Scientist: The target is the copper chaperone PCu(A)C from the Rhizobium/Agrobacterium group.

Target sequence: MFIRNIATYAVLGTMLAFGSAQAHGFKLGQIEIGHPYSRAMLPMAKVGGGYFKITNNGPADRLVSVTSDRAGSVELHEMKMNGAVMQMRELEAGIAIPANTTVELKPGSYHLMFINVPQPFKEGEMIKATLVFEKAGSVDVEFAVGPGAGDKGSDAHAEHGK

Starting minibinder: QEEEDEEEFEEYFELFSILMRSLEYVFERGPDNPKEFRAFLRAVFEEMERIFREVKSPRFFRFFVREFKKLAKKYPDFAEEIRRFIKRIRRRFQ

The predicted pose of the binder on its target:
């Protein structure tokens, strides 16, 4: 009769939290976040931009806040043309995301502003942020930092799906 | 005449709005260090001048003047510097 005095290796299955980061997107239930990106910041700038798509395949929701450890705060903004007049405003109540629709955050439309950025965003960085939805909850995303707005001059039109 | 330039204007309007928000952030806090504050203003104003060189639009110029006048009203401690920059842009770009 053989008694095995084996030190049982506890297989600590480290639960890899599968970040829902798939190619081109992040998922939170029926909400999909597509192509989060930013632009390289000027060396003295205090504010950076943030852009992405929100595809809502579920009930109506609202993007209510964003946070990042790379910024003191994150603001939601709208820029739109009203006739010949450009209008800019902060959206303190957040961005409405209707059921079964896509809302796009892009230059000249809705966008994020990362406020008080101590280390200016540089091309090639990934900027972590958390998006908070009123109903669906929170999702962690990464913003890919591309070239600065002025780097290409007149030849820089529509290089990416902006 | 303005349709073909709308996407390019949107990128420059956004860069302008980012620079405006940077100014507001610093004005709200007040200057910590006069030398660093002056360097910040110089860098931001030089970049805004570059926007004007790229965007050849009377509509953008009128938008800029409107926004900077609002900024001067909101932050009276910096109104003289803001008005000097408006005057410099007027002289250079009408």
């Amino acid at each position: 009769m053989f008694i095995r005095n084996i030190a049982t290796y506890a297989v600590l299955g480290t639960m890899l939290a599968f970040g829902s980061a798939q190619a081109h997107g992040f998922k939170l239930g029926q909400i999909e976040i597509g192509h989060p990106y930013s632009r390289a910041m000027l060396p003295m700038a205090k504010v950076g931009g943030g852009y992405f798509k929100i595809t809502n395949n579920g009930p109506a929701d609202r993007l209510v806040s964003v946070t990042s450890d790379r910024a003191g705060s994150v603001e939601l903004h709208e820029m739109k043309m009203n006739g010949a007049v450009m209008q800019m405003r902060e959206l303190e109540a957040g961005i409405a995301i209707p059921a079964n629709t896509t809302v796009e955050l892009k230059p000249g439309s809705y966008h994020l502003m990362f406020i008080n950025v101590p280390q200016p965003f540089k091309e090639g960085e990934m900027i972590k942020a958390t998006l908070v939805f009123e109903k669906a909850g929170s999702v962690d995303v990464e913003f890919a930092v591309g070239p600065g707005a002025g780097d290409k001059g007149s030849d820089a039109h529509a290089e990416h799906g902006k | 005449q303005e349709e073909e330039d709308e996407e390019e204007f949107e990128e420059y309007f956004e860069l302008f709005s980012i620079l405006m928000r940077s100014l507001e952030y610093v004005f709200e806090r007040g200057p910590d260090n006069p030398k660093e504050f002056r360097a910040f203003l110089r860098a931001v104003f030089e970049e805004m001048e570059r926007i004007f060189r790229e965007v050849k639009s009377p509509r953008f110029f009128r938008f800029f003047v409107r926004e900077f006048k609002k900024l001067a009203k909101k932050y009276p401690d910096f109104a003289e510097e803001i008005r000097r920059f408006i005057k410099r842009i007027r002289r250079r770009f009408q």

All structures and binding outcomes here come from computation rather than measurement.

The first mutant combines Glu10→Arg and Glu11→Met. Binder Glu10 rests against target Gly108, and Glu11 forms a salt bridge with target Arg39. What happens?

Colleague: Predicted affinity is about the same, so the start remains the running best. Arg10 only grazes target Pro107, and Met11 trades the salt bridge for contact with target Ala149. A new bridge from binder Glu8 to target Lys152 may compensate.

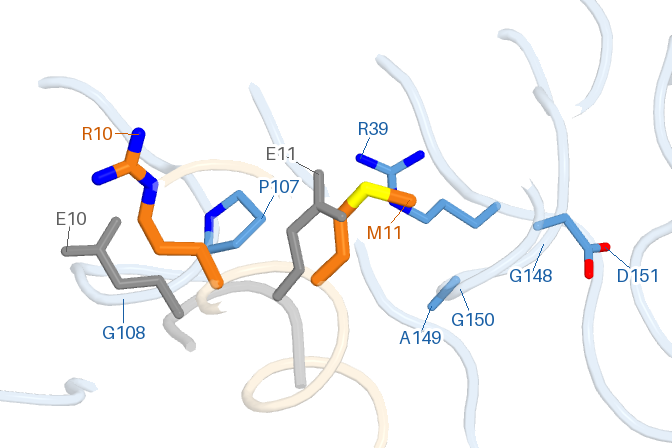
Glu10→Arg and Glu11→Met near target Arg39, Pro107, Gly108 and Ala149, with old side chains gray, new ones orange and target residues blue. In every panel, a dashed line is a polar contact in that particular model; the discussion ignores those that don't recur across predictions.

Scientist: What about Val26→Ala with Glu47→Lys? The valine touches target Lys46, and the glutamate target Leu42.

Colleague: Predicted binding holds level, and neither edit is kept. Ala26 loses its contact, while Lys47 keeps target Leu42, hydrogen-bonds to the target's Ala149 backbone and pairs with its Asp151. The binder shifts, and gains may offset losses.

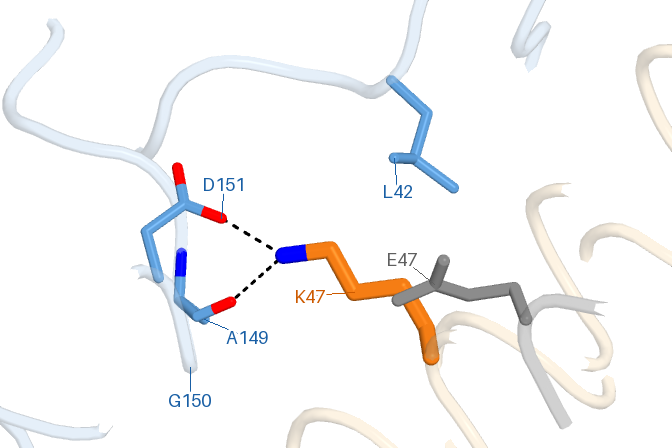
Glu47→Lys beside target Leu42, Ala149 and Asp151.

Scientist: Binder Ser22 hydrogen-bonds to the backbone of target Lys46 and Val47. How does Ser22→Asn fare?

Colleague: It is about as likely to bind, by the model, so serine stays. Asparagine retains both backbone partners, which probably explains the tolerance, and presses against target Ala45 and Val47 as the binder repositions.

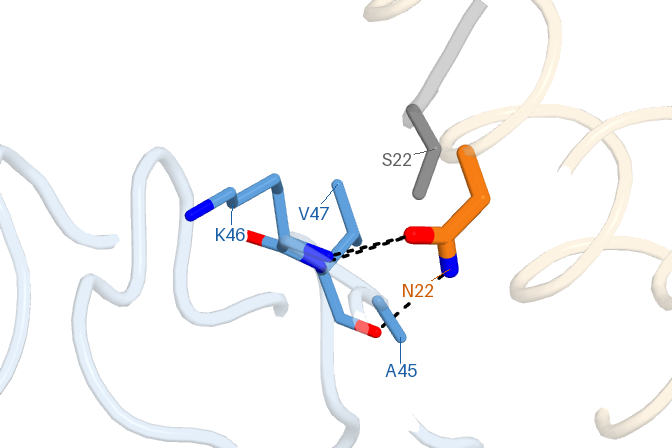
Ser22→Asn beside target Ala45, Lys46 and Val47.

Scientist: Take Glu14→Tyr with Arg21→Met. The glutamate hydrogen-bonds to target Tyr51 and touches target Pro107. The arginine lies across target Val47, Met113 and Ile115 and forms a salt bridge with target Glu75.

Colleague: The pair is predicted to destabilize the complex. In a shifted pose, Tyr14 hydrogen-bonds to the backbone of target Gly50 and Leu112, but Met21 loses target Glu75 and Ile115. The missing salt bridge may be the cost, though this mutant cannot separate the edits.

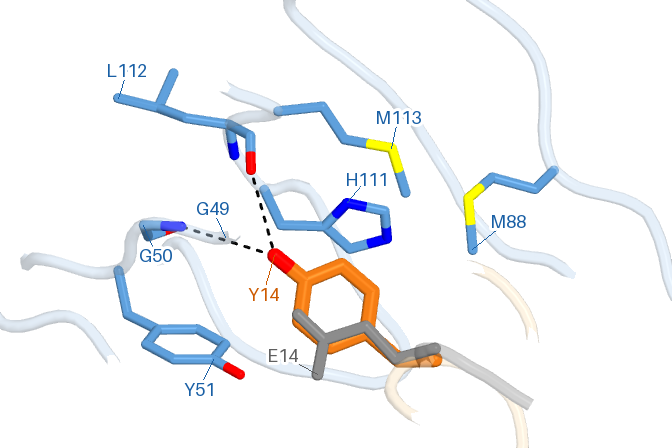
Glu14→Tyr among target Gly50, Tyr51, His111, Leu112 and Met113.

Scientist: And Glu10→Met with Glu67→Asp? These glutamates touch target Gly108 and Met88, respectively.

Colleague: Predicted affinity hardly moves, leaving the running best as it is. Met10 keeps target Gly108 and adds target Met86, while the shorter Asp67 has no lasting contact. The two effects may cancel.

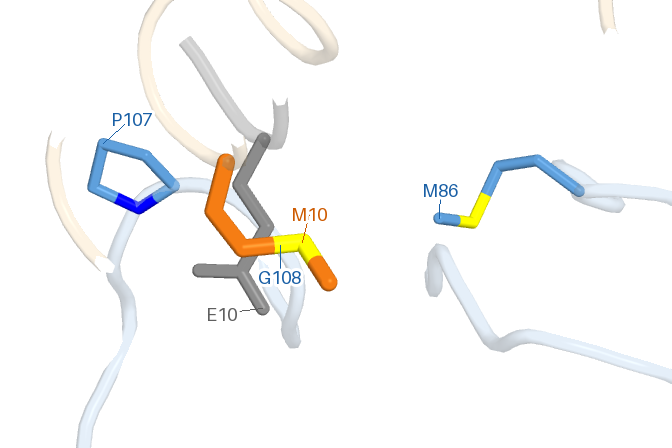
Glu10→Met near target Met86, Pro107 and Gly108.

Scientist: What does Arg21→Ala do alone, where arginine spans target Val47, Met113, Ile115 and Glu75?

Colleague: It is predicted to impair binding severely. Alanine still touches target Val47 and Met113 but loses the other two partners, suggesting that arginine's length and charge matter.

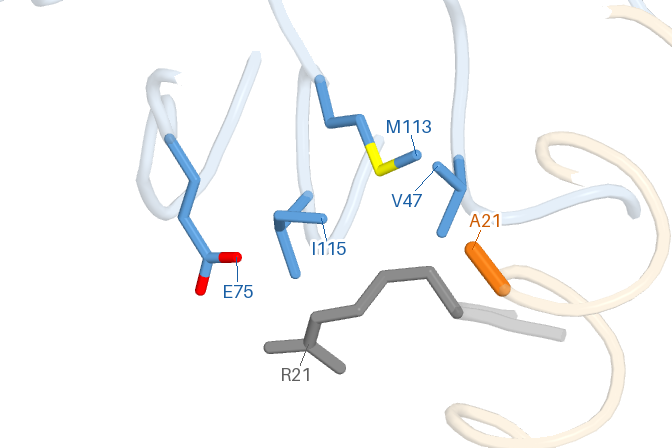
Arg21→Ala facing target Val47, Glu75, Met113 and Ile115.

Scientist: And Arg21→Asn, which offers those same partners a polar side chain?

Colleague: Predicted affinity decreases sharply. The binder shifts, and Asn21 contacts only target Val47. A short, neutral amide apparently cannot both cover the hydrophobic patch and pair with the acid beside it.

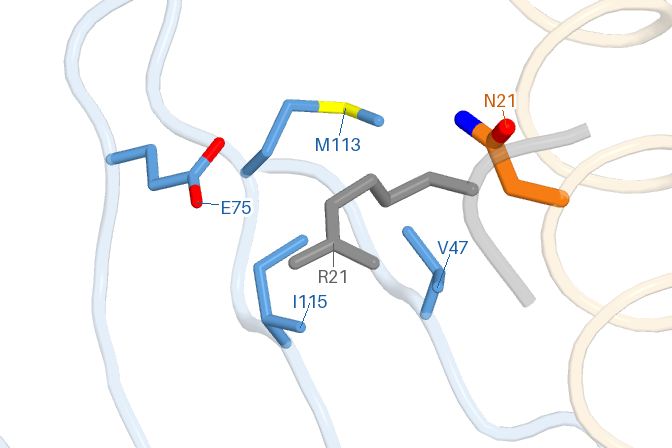
Arg21→Asn facing target Val47, Glu75, Met113 and Ile115.

Scientist: Ser22→Tyr keeps a hydroxyl at the position that bonds to the backbone of target Lys46 and Val47. What follows?

Colleague: This mutant is far less likely to bind, by the model. It has no reliable placement on the target, so its contacts cannot be read. The ring plausibly needs more room than this close approach allows.

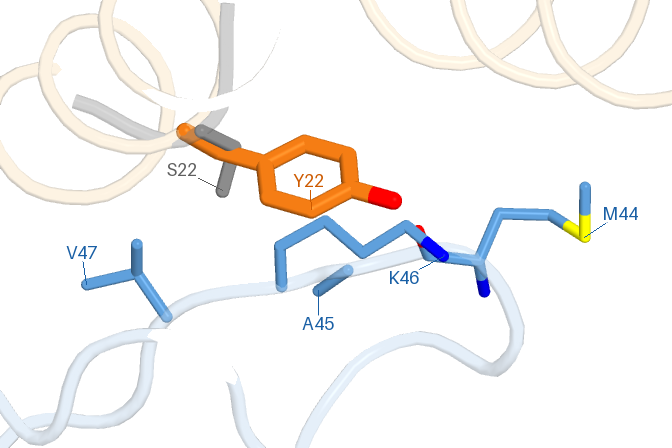
Ser22→Tyr laid onto the earlier design's pose, near target Met44, Ala45, Lys46 and Val47.

Scientist: How about Glu7→Ala with Glu47→Lys? Binder Glu7 has no persistent partner, and Glu47 touches target Leu42.

Colleague: Together they are expected to hurt. Ala7 stays unengaged, while Lys47 keeps target Leu42 and bonds to the target's Ala149 backbone, this time without the salt bridge. Binder Val26 loses target Lys46, but the contacts offer no clear explanation.

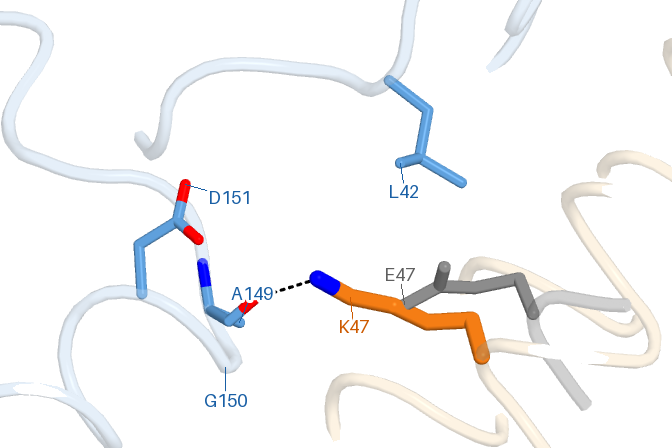
Glu47→Lys near target Leu42, Ala149, Gly150 and Asp151.

Scientist: Consider Tyr25→Thr with Val26→Tyr. Both original residues touch target Lys46, and Tyr25 also covers target Ile115 and hydrogen-bonds to target Asn116.

Colleague: That is predicted to impair binding. Thr25 loses the hydrogen bond and merely brushes the target, while Tyr26 maintains contact with target Lys46. A ring one position along seems a poor substitute, although neither edit is tested alone.

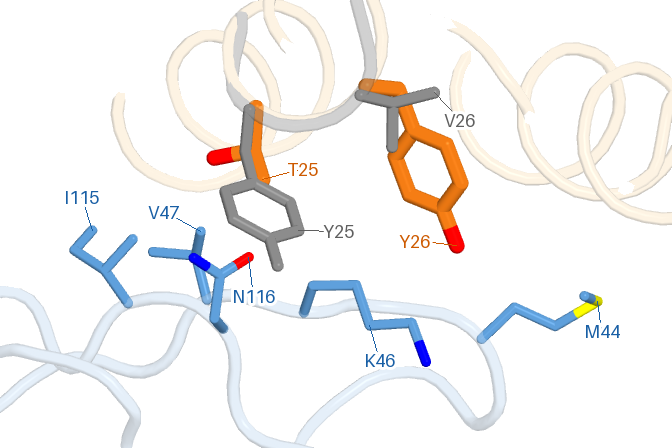
Tyr25→Thr and Val26→Tyr near target Lys46, Ile115 and Asn116.

Scientist: Binder Tyr12 makes no consistent target contact. What about Tyr12→Ser?

Colleague: Predicted binding is essentially unchanged, probably because serine does not engage the target either. The starting design is still the running best.

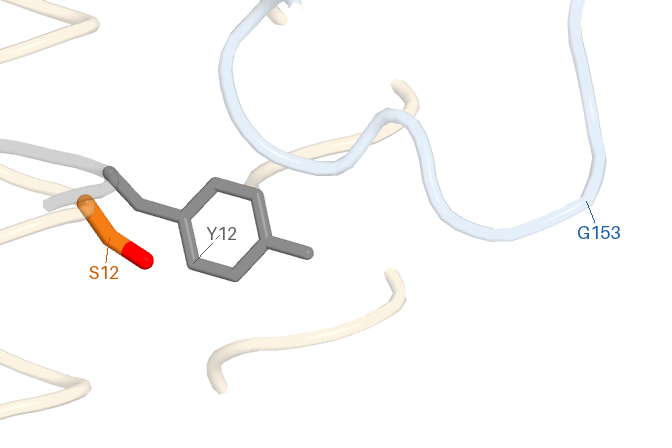
Tyr12→Ser shown with target Gly153.

Scientist: Next are Glu47→Leu and Glu54→Gln. Binder Glu47 sits against target Leu42, while Glu54 has no regular partner.

Colleague: They are predicted to stabilize the complex, and this mutant becomes the running best. Leu47 meets target Leu42, and Gln54 hydrogen-bonds to the target's Gly150 backbone. The pose shifts, bringing binder Ala39 onto target Met44 and binder Phe40 onto target Leu42, while the third helix loses contacts with target Met86 and Met88. Leucine likely suits a nonpolar neighbor better than glutamate does, but either edit could contribute.

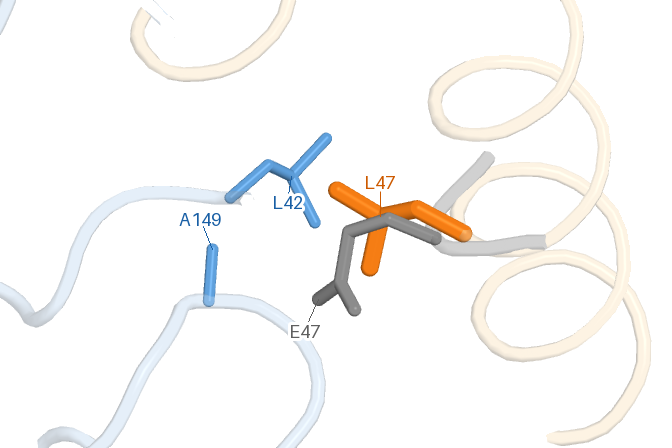
Glu47→Leu near target Leu42 and Ala149, with the old binder laid onto the new pose.

Scientist: How does Ser22→Asn do on this background? Serine still bonds to the backbone of target Lys46 and Val47, and also nestles against that valine.

Colleague: Here predicted affinity decreases, so serine stays. Asn22 keeps those contacts and adds target Ala45, but binder Arg21 loses target Met113 and Ile115, and binder Ala39 loses target Met44. In this pose, the extra bulk may disturb other contacts.

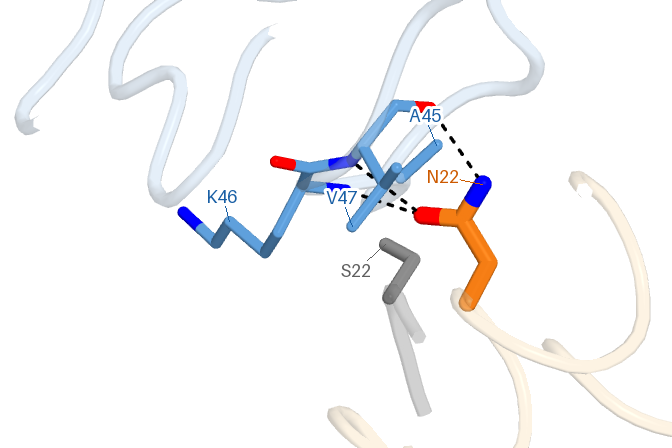
Ser22→Asn alongside target Ala45, Lys46 and Val47.

Scientist: And Glu10→Lys with Leu15→Ile? Binder Glu10 leans on target Gly108, and Leu15 on target Ala149.

Colleague: Predicted affinity stays about level, and neither edit is carried forward. Lys10 keeps target Gly108, while Ile15 retains target Ala149 and adds target Arg39. Charge at position 10 seems to matter little, perhaps because it has no charged partner.

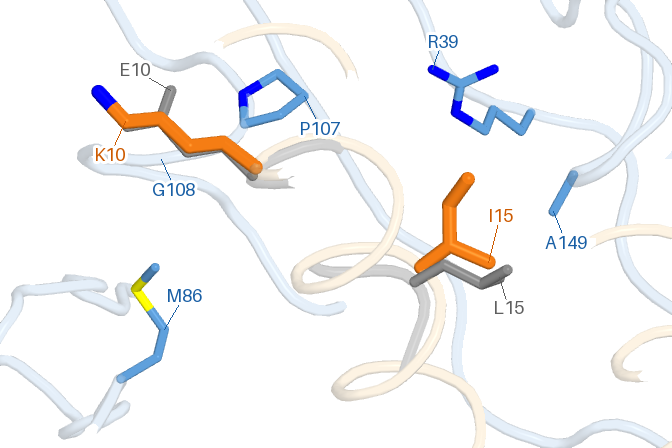
Glu10→Lys and Leu15→Ile near target Arg39, Gly108 and Ala149.

Scientist: What of Ser22→Glu with Tyr25→Phe? The serine bonds to the backbone of target Lys46 and Val47, and the tyrosine to target Asn116.

Colleague: The combination is expected to hurt badly, and no dependable bound arrangement emerges. Glutamate may crowd the backbone and bury a charge, while phenylalanine lacks tyrosine's hydrogen-bonding hydroxyl. Their separate effects are unknown.

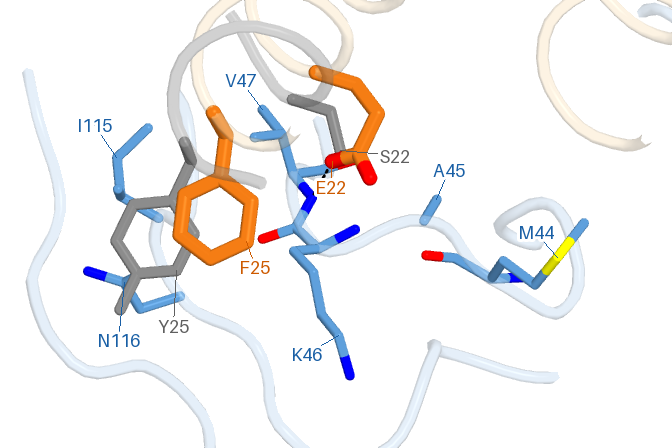
Ser22→Glu and Tyr25→Phe near target Lys46, Val47, Ile115 and Asn116.

Scientist: How do Phe13→Met and Phe63→Leu fare? Binder Phe13 lies against target Met79 and Met86, while Phe63 now has no lasting target contact.

Colleague: They are predicted to improve binding, and both join the running best. Met13 keeps both partners and also reaches target Met81, while Leu63 stays unengaged. Binder Arg66 and Glu67 pick up target Ala84 and Met86, respectively. A flexible side chain may fit this methionine cluster better than a rigid ring, though Leu63 could also help by letting the third helix settle.

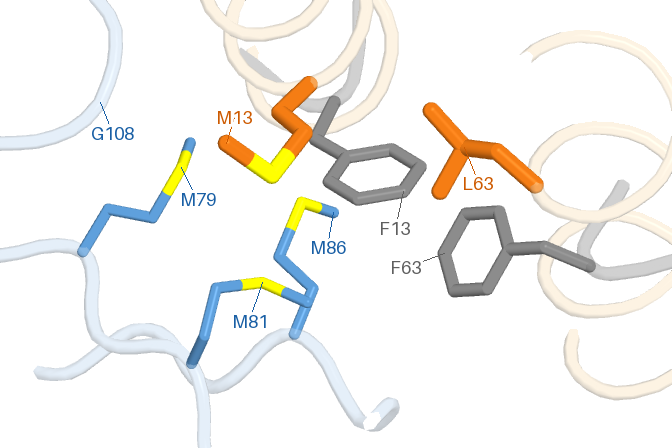
Phe13→Met and Phe63→Leu shown with target Met79, Met81 and Met86.

Scientist: Take Leu19→Asn with Arg21→His. The leucine only skims target Leu42, and the arginine still spans target Val47, Met113, Ile115 and Glu75.

Colleague: This mutant is much less likely to bind, by the model. Asn19 remains at the fringe of target Leu42, and His21 keeps only target Met113. Lost reach and charge would fit the other replacements of Arg21, although Asn19 may add to the cost.

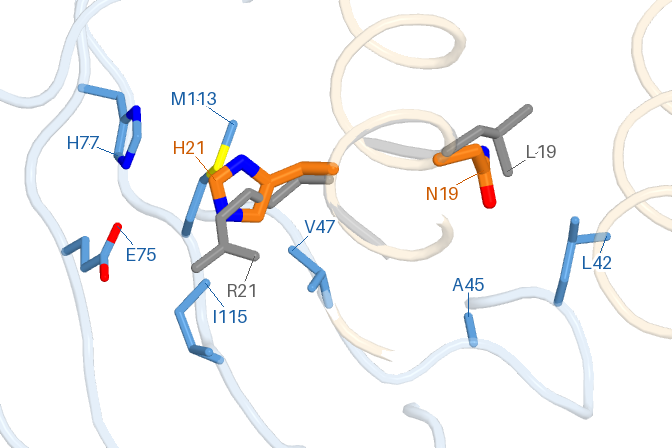
Leu19→Asn and Arg21→His near target Leu42, Val47, Glu75, Met113 and Ile115.

Scientist: Binder Ala43 makes only glancing contact with target Leu42 and Met44. What does Ala43→Gln do?

Colleague: Predicted affinity increases, and the edit is kept. Gln43 rests against target Pro43 and Met44 and hydrogen-bonds to the latter's backbone. The longer side chain probably bridges a gap that alanine leaves open.

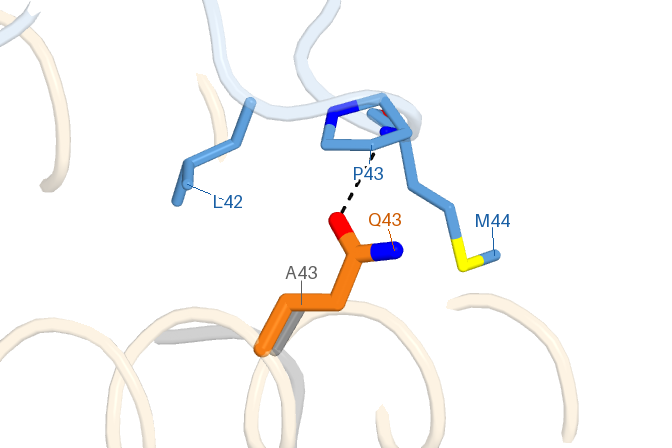
Ala43→Gln beside target Leu42, Pro43 and Met44.

Scientist: Which design comes out best overall?

Colleague: The one carrying Phe13→Met, Ala43→Gln, Glu47→Leu, Glu54→Gln and Phe63→Leu. It is predicted to bind far better than the start, with a confidently modelled interface.

Final sequence: QEEEDEEEFEEYMELFSILMRSLEYVFERGPDNPKEFRAFLRQVFELMERIFRQVKSPRFFRLFVREFKKLAKKYPDFAEEIRRFIKRIRRRFQ

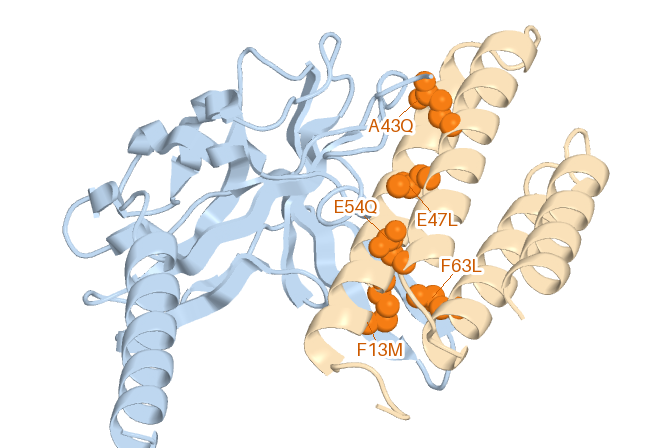
The final complex, with the target pale blue, the binder pale orange and side chains that differ from the start as orange spheres.

Scientist: So what does this target want from a binder?

Colleague: The predictions favor an interface anchored on the binder's first helix. At position 21 they favor arginine, long enough to cover target Val47, Met113 and Ile115 and charged to pair with target Glu75. Position 22 suits a small hydrogen-bonding residue against the backbone of target Lys46 and Val47. Binder Tyr25 and Glu14 bond to target Asn116 and Tyr51, respectively, and seem worth keeping, though that evidence comes from paired edits.

Around this core, the predictions favor glutamine at binder position 43, reaching the target's Met44 backbone. They also lean toward leucine at 47 against target Leu42 and methionine at 13 among the target's methionines, although each arrives with a second edit. Binder positions 10 and 12 appear tolerant. The changes they disfavor are shortening or neutralizing Arg21, putting a bulky side chain at 22 and, less certainly, placing an acid there or removing the ring at 25.